Student: The target is a transposase IS4-like domain-containing protein from Actinomycetes, possibly just one domain of it, and the binder is a nanobody, numbered sequentially along its chain.

Target: MPWRALPPCFGISKSTAPGRLHEAVLHRLDDAGLIDVSRVVLDSAHVRAKKGGELTGPSPVDRGKPGSKMHILSDANGLPLVVGVSAGNTHDSEGLKPMVEGHQTRHDPHRGRYFKPERLHADKAYDRPDLHKWLRGKRIGVRIARKGIESSERLGRRRWVIERTMSWLSGYRRLSPRYERDHRNYLAFLGLAAAICCYKRYVRLTT

Starting design: EVQLVESGGGLVQAGGSLRLSCVASGINADLKGMAWYRQPPGNERDWVATILGDLIYYADSVKGRFTVSRDNAKNTLYLQMNSLEPEDTATYYCWDLRRNIWGQGTLVTVSS

Structure prediction before any mutation:
């Protein structure tokens, strides 16, 4: 399966201009040495879709009401590297491969470097043996919480940084709840929000 | 608090030009992260362009025809629209990305 041909039910917006803007800001952060991919954190959050539409489905966490999932892959400091959307009835773990591959394809074709994470952290919703094997095959360290085993491997600080990013994005009116029936319009809002999040950090750290 | 007021909309013939203005007012108003959106009649809002610092990006449908600029002394964001087509008919909104504040919109009608 070509890693650039994502399924229709999962929309990482590499081809949209808001997605290209987000990538441009990330390149500025990278040029300044401000991205830390020694570990990346993957998480998702439910978004109610008030008008339904593409990449929506009955949400198990919202009484079957139409919803989407917002997916975020962040660097070690909570900087959103990749954003994505899926139907609300898509299991969280289905986002792992597209989000990791989206990261690879968005960064540095002009520099000739694969911007590979050293480790990936995620909660137990992502604990699937095939995903562990897939990550090891890419030489990415696996820090996924285990089902049925209480684990404190995720320190509170790691969880806190992606929760802060998710909270900030979810507080954007029109991102949560979702009003767009066309997933491309929703993803445009999400991409712009991610870009300004990154830009605020860039300005704070370089001025 | 910041308020955004768009102006400059109107009726124009296909092939014509218009310049839209978005004036930002209020304490600490600035234009560091701004976008233009449009809502065609009966449709969802579409992204048109974004200015973020010195980065300016356009939707493919308007690239080469529309230009975003700003005058920081007047706290005004501009959208210069050239070679207008009937499908450019919409209510145009400015949006402050940092504050998540929208203007009221200004109507542009392009007649064939």
């Amino acid at each position: 399966m070509p890693w650039r041909a994502l399924p229709p039910c999962f929309g990482i917006s590499k081809s949209t201009a808001p997605g290209r803007l987000h990538e441009a800001v990330l390149h500025r952060l990278d040029d300044a040495g401000l991205i830390d991919v020694s570990r990346v954190v993957l998480d998702s959050a439910h978004v109610r879709a008030k008008k339904g539409g593409e990449l929506t489905g009955p949400s198990p966490v919202d009484r079957g009401k139409p919803g989407s999932k917002m997916h975020i892959l962040s660097d070690a400091n909570g900087l959103p590297l990749v954003v994505g959307v899926s139907a609300g009835n898509t299991h969280d773990s289905e986002g792992l491969k597209p989000m990791v591959e989206g990261h690879q394809t968005r960064h540095d074709p002009h520099r000739g470097r694969y911007f590979k994470p050293e480790r990936l952290h995620a909660d137990k919703a992502y604990d699937r043996p095939d995903l562990h094997k897939w990550l090891r095959g890419k030489r990415i360290g696996v820090r996924i919480a285990r089902k049925g085993i209480e684990s404190s491997e995720r320190l509170g600080r790691r969880r806190w940084v992606i929760e802060r990013t998710m909270s900030w994005l979810s507080g954007y009116r029109r991102l949560s709840p979702r009003y767009e029936r066309d997933h491309r319009n929703y993803l445009a809002f999400l991409g712009l929000a991610a870009a300004i999040c990154c830009y605020k950090r860039y300005v704070r750290l370089t001025t | 608090e910041v308020q955004l007021v768009e102006s400059g909309g109107g009726l124009v013939q296909a092939g014509g030009s218009l310049r839209l203005s978005c004036v930002a007012s209020g304490i600490n108003a600035d234009l560091k992260g701004m976008a233009w959106y449009r809502q065609p009649p009966g449709n969802e809002r579409d992204w048109v362009a974004t200015i973020l610092g010195d980065l300016i990006y356009y939707a493919d449908s308007v690239k080469g025809r529309f230009t975003v600029s700003r005058d920081n002394a007047k706290n005004t964001l501009y959208l210069q629209m050239n070679s207008l087509e009937p499908e450019d008919t919409a209510t145009y909104y400015c949006w402050d990305l940092r504050r998540n504040i929208w203007g009221q919109g200004t109507l542009v009608t392009v007649s064939s």

How does this design sit?

Tutor: Every structure and binding effect here is computed, not measured. The binder's CDR2 lies against target helices: T50, L52, L55 and Y57 surround the target's L21, and D54 pairs with its R28. In CDR3, W95, L97, R98 and N100 cover a patch formed by the target's Y172, F189 and I196. The framework joins in, with Y37 and W47 on the target's L192, E44 at its loop around R181, and D60 paired with its R20.

Student: Could you help me understand how Y58H with R98T affects recognition of the target?

Tutor: Predicted recognition improves, so this variant becomes the incumbent. Binder position 58 only grazes the target's A17, before and after. At 98, arginine rests on the target's I196, whereas threonine makes a backbone hydrogen bond to its K200. Removing a positive charge near that lysine may help, though neither mutation is isolated.

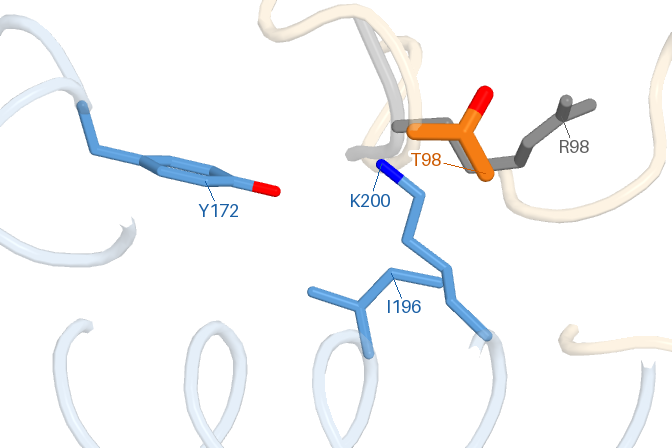
R98T near target Y172, I196 and K200, with the old side chain gray, the new one orange and target residues blue. Dashes in these pictures mark polar contacts in a single prediction; only those that persist from model to model count as bonds in the text.

Student: Is L97F with T98R likely to harm binding?

Tutor: Yes, it is likely very harmful. The binder's L97 packs against target L192 and I196 and hydrogen-bonds through its backbone to Y172, but the variant has no reliable pose. The starting design accommodates R98, so suspicion falls on the bulkier F97.

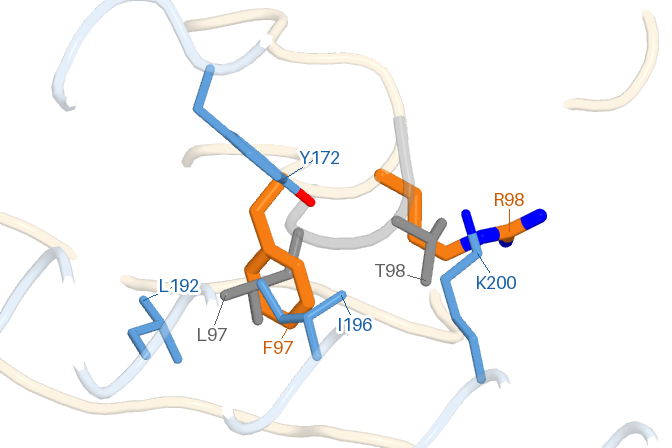
L97F and T98R with target Y172, L192, I196 and K200.

Student: Does the variant with T50W and T98Q outperform the incumbent?

Tutor: No, it is predicted to underperform badly. The binder's small T50 touches target L21, while tryptophan also reaches A17, P18 and L192. Yet Q98 loses the bond to the target's K200, and the binder's E44 lets go of target E180 and R181. The large ring may push the binder out of position.

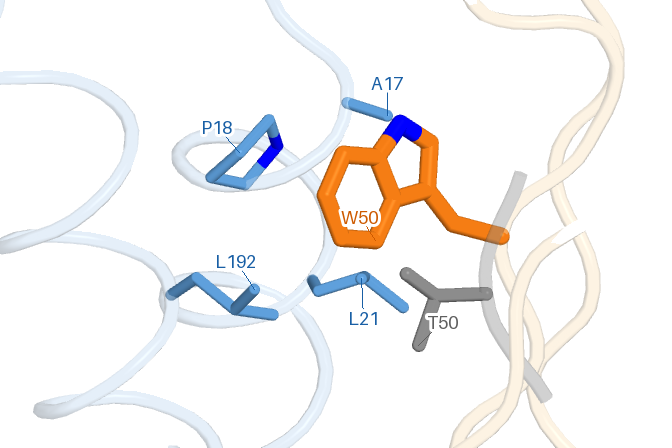
T50W with target A17, P18, L21 and L192.

Student: Tell me what L55Q with L97F does to affinity.

Tutor: It lowers predicted affinity sharply, leaving no trustworthy pose. The binder's L55 lies on target L21, A24 and R28, a largely nonpolar surface that probably suits glutamine poorly. With F97 present too, the blame cannot be divided.

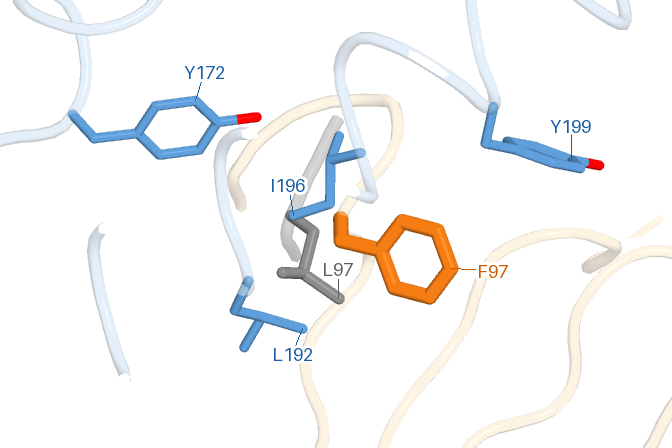
L97F with target Y172, L192, I196 and Y199.

Student: True or false: relative to the incumbent, L97S with N100W would favor binding.

Tutor: False; it is expected to disfavor binding strongly. The binder's W100 extends from target Y172 to R174 and F189, but S97 keeps only the contact with I196, losing L192 and the backbone bond to Y172. The binder's T98 also loses its bond to target K200. Serine is plausibly too small and polar for this hydrophobic patch.

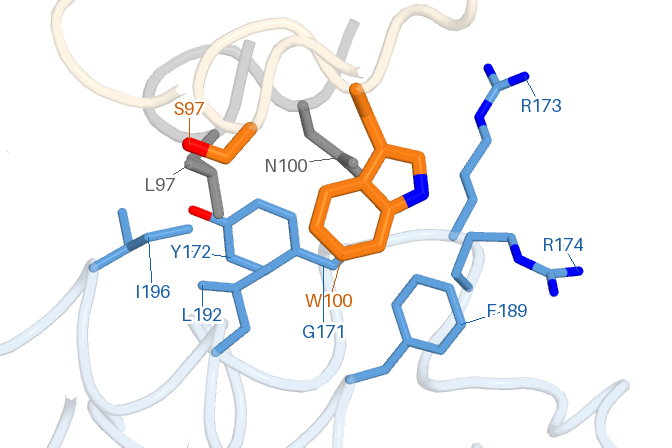
N100W and L97S with target Y172, R174, F189, L192 and I196.

Student: How do L55N and L97V affect recognition?

Tutor: Modelled recognition suffers greatly, and no dependable pose emerges. Both binder leucines cover nonpolar surface, around target L21 and I196 respectively. Asparagine is polar and valine is shorter, so either could weaken that cover.

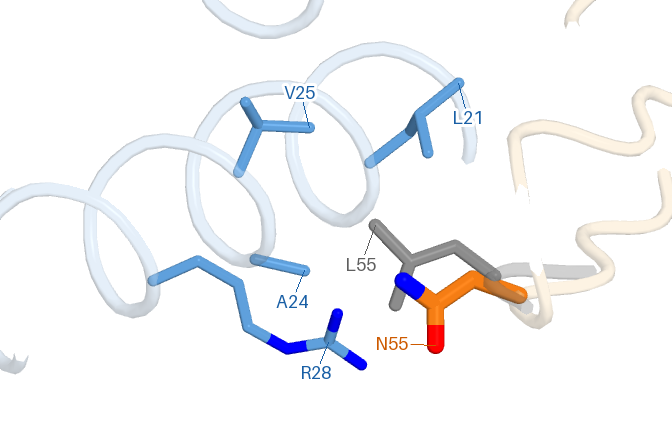
L55N, laid onto the incumbent's pose, with target L21, A24, V25 and R28.

Student: Is K32I with L55F likely to be harmful?

Tutor: No, it is likely beneficial, and this variant is the new incumbent. In CDR1, K32 hardly reaches the target's Y199, whereas isoleucine packs against it. The binder's F55 keeps the leucine's contacts and adds target V25 and Y199. Together they appear to bury more hydrophobic surface, and the gain comes even though T98 loses its bond to target K200.

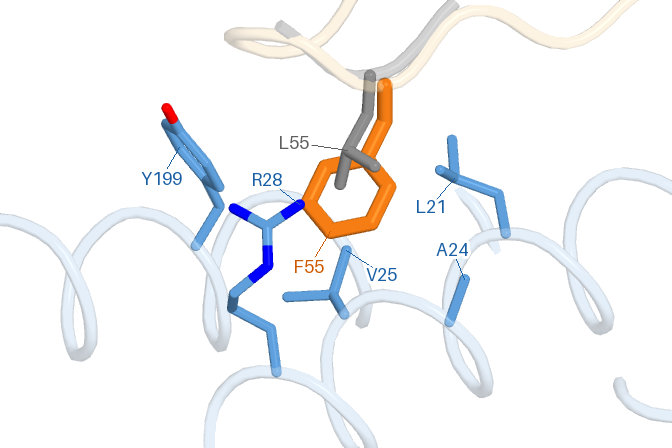
L55F with target L21, A24, V25, R28 and Y199.

Student: Does the D54W and W95F variant bind better than the incumbent?

Tutor: No, it is predicted to do far worse, with no credible pose. Replacing the binder's D54 removes the charge that pairs with target R28. Replacing W95 shrinks the ring that spans target Y172, F189 and L192. Either loss could be responsible.

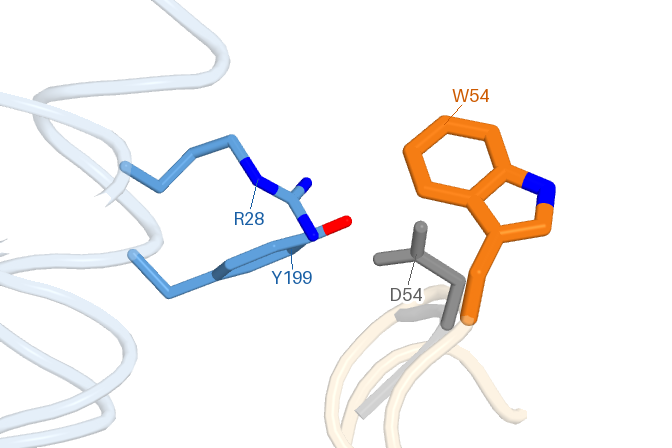
D54W, laid onto the incumbent's pose, with target R28 and Y199.

Student: What do L97V and T98R do to affinity?

Tutor: They lower computed affinity a great deal. The binder's V97 still touches target L192 and I196 but loses the backbone bond to Y172. R98 puts a positive charge near the target's K200, where threonine simply rests on I196. The binder's Y37 also leaves target L192, suggesting that the fit shifts beyond the mutated sites.

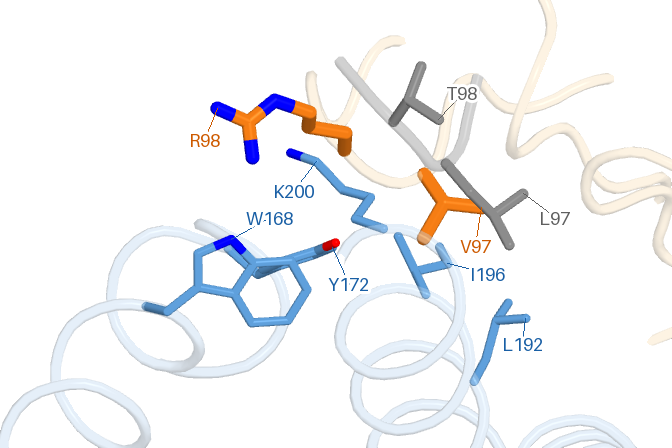
L97V and T98R with target W168, Y172, L192, I196 and K200.

Student: True or false: G53L with W95P would favor binding.

Tutor: False; the prediction is strongly unfavorable, and the pose is uncertain. The binder's G53 just brushes target Y199, and leucine may not fit that CDR2 turn. Proline at 95 removes the ring lying on target Y172, F189 and L192, and could distort the backbone entering CDR3.

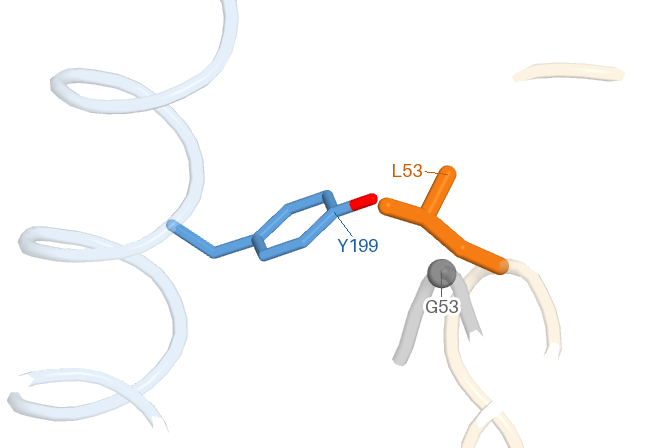
G53L, laid onto the incumbent's pose, with target Y199.

Student: Help me understand the effect of D54T with F55V on recognition.

Tutor: Predicted recognition suffers severely, and the binder finds no convincing placement. Threonine cannot form the salt bridge with target R28, and valine is probably too short to stretch from target L21 to Y199 as phenylalanine does. Neighboring holds on the same helix are likely weakened together.

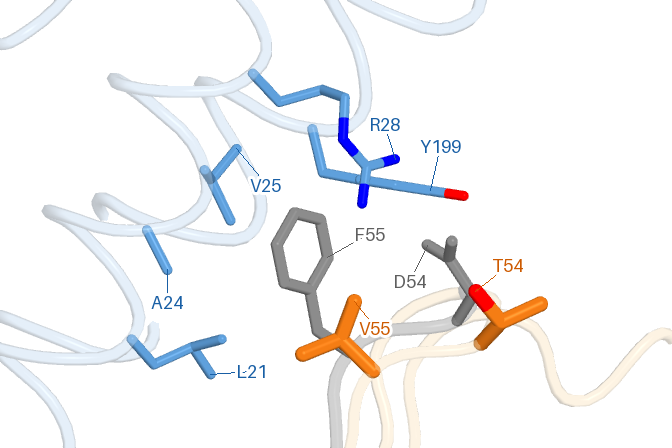
F55V and D54T, laid onto the incumbent's pose, with target L21, A24, V25, R28 and Y199.

Student: Would L97F with N100L be harmful to binding?

Tutor: Yes, likely harmful, though less so than the earlier variants carrying F97. Here the ring keeps the leucine's contacts and adds target L21, while the binder's L100 spreads from target Y172 to R173, R174 and F189. However, framework Y37 loses target L192, and E44 loses E180 and its bond to R181. Extra bulk in CDR3 may come at the framework's expense.

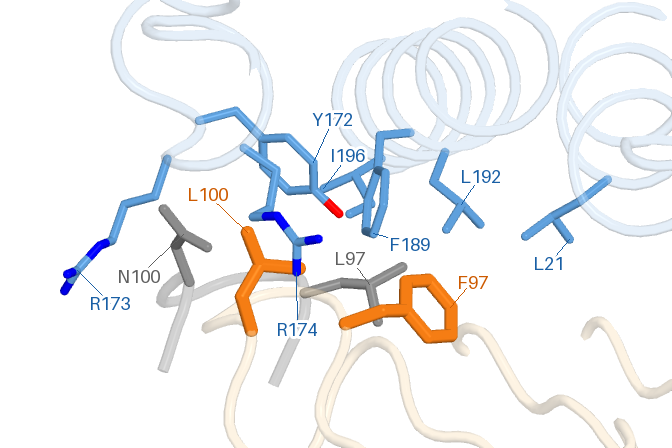
L97F and N100L with target L21, Y172, R173, R174, F189, L192 and I196.

Student: Does L52F with F55L outperform the incumbent?

Tutor: No, it underperforms by a wide margin in the predictions, without a reliable pose. The binder's L52 nestles against target A195, I196 and Y199, where a ring may be too large. L55 presumably gives up reach, but earlier incumbents dock with it, so F52 is the stronger suspect.

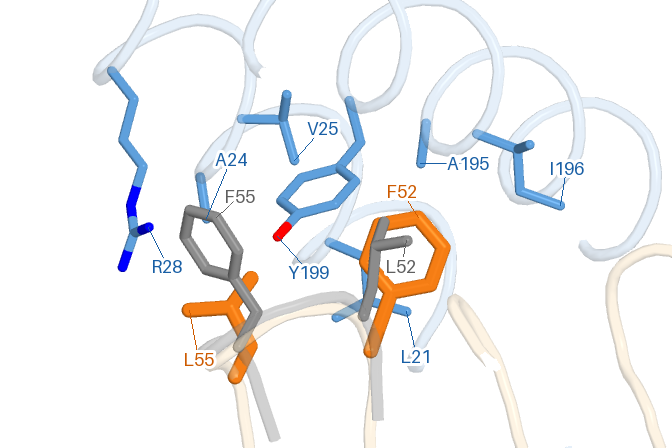
L52F and F55L with target L21, A24, V25, R28, A195, I196 and Y199.

Student: Tell me how L52I with W95Y changes affinity.

Tutor: Expected affinity drops steeply. The binder's I52 retains the leucine's contacts and adds target L21. Y95, though, only skims target F189 and no longer packs on Y172 or L192, and framework Y37 and E44 lose contacts too. That points to the missing tryptophan, without clearing isoleucine.

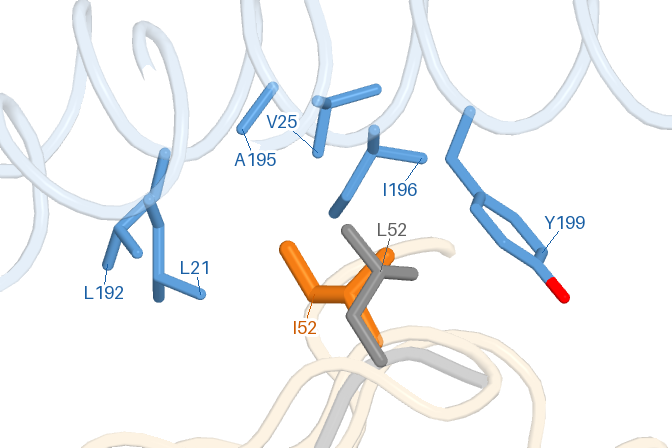
L52I with target L21, V25, L192, A195, I196 and Y199.

Student: True or false: L97M with N100D would favor binding over the incumbent.

Tutor: True, according to the prediction, and both mutations are carried forward. Flexible M97 preserves the packing on target L192 and I196 and the backbone bond to Y172. The binder's D100 still rests on target Y172 and adds hydrogen bonds and a salt bridge with R173, while W102 gains target R174. An acid suits this arginine-rich loop and is the likelier source of the gain, though it is not tested alone.

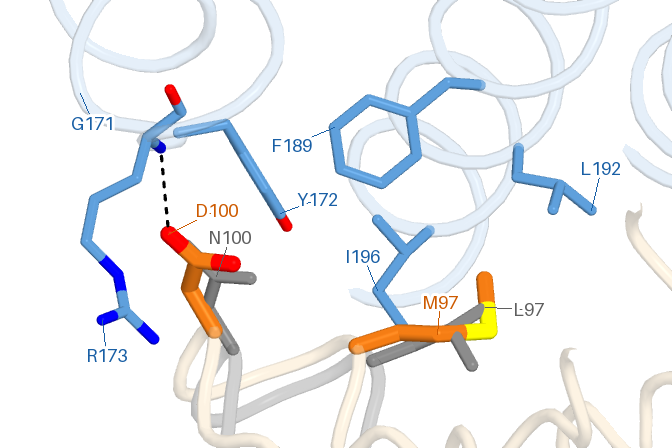
L97M and N100D with target Y172, R173, F189, L192 and I196.

Student: What effect do W95M and T98F have on recognition?

Tutor: Modelled recognition suffers heavily, and no pose is well supported. Methionine lacks the broad, flat face that the binder's W95 presents to target Y172, F189 and L192. T98 now only grazes target I196 and K200, and a ring there might crowd them.

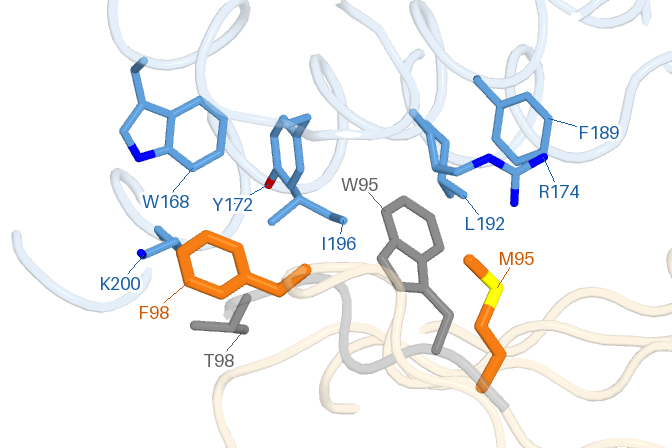
T98F and W95M with target Y172, F189, L192, I196 and K200.

Student: Which design is best overall?

Tutor: The one carrying K32I, L55F, Y58H, L97M, R98T and N100D. It is predicted to bind far better than the starting design, with a confidently modelled interface.

Final design: EVQLVESGGGLVQAGGSLRLSCVASGINADLIGMAWYRQPPGNERDWVATILGDFIYHADSVKGRFTVSRDNAKNTLYLQMNSLEPEDTATYYCWDMTRDIWGQGTLVTVSS

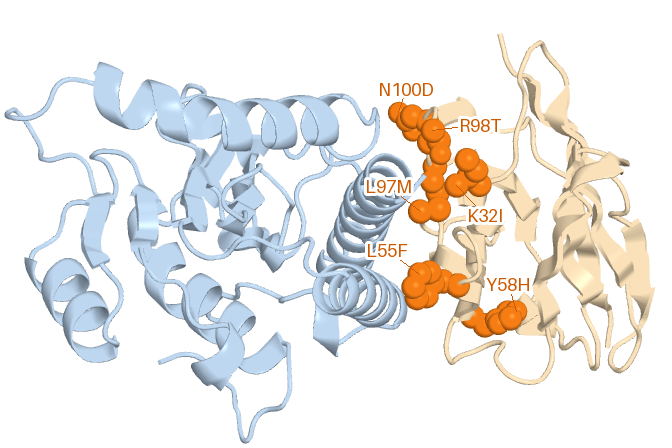
The whole final complex, with the target pale blue, the binder pale orange and side chains that differ from the start as orange spheres.

Student: So what does this target want from a binder?

Tutor: The predictions favor a hydrophobic center with acids at its edges. On the binder, that means tryptophan at 95 over target Y172 and F189, methionine or leucine at 97 against L192 and I196, and L52, F55 and I32 around Y199. Binder D54, D60 and D100 meet target R28, R20 and R173, while framework Y37, W47 and E44 hold the target's L192 and the loop around R181.

They disfavor variants that replace W95 or D54, put small or polar residues at 55 or 97, or add rings at 50, 52 or 97, and small threonine fares best at 98. Because the mutations come in pairs, these preferences are inferences. New contacts are no guarantee either: variants that gain them while loosening the framework's hold are predicted to bind worse.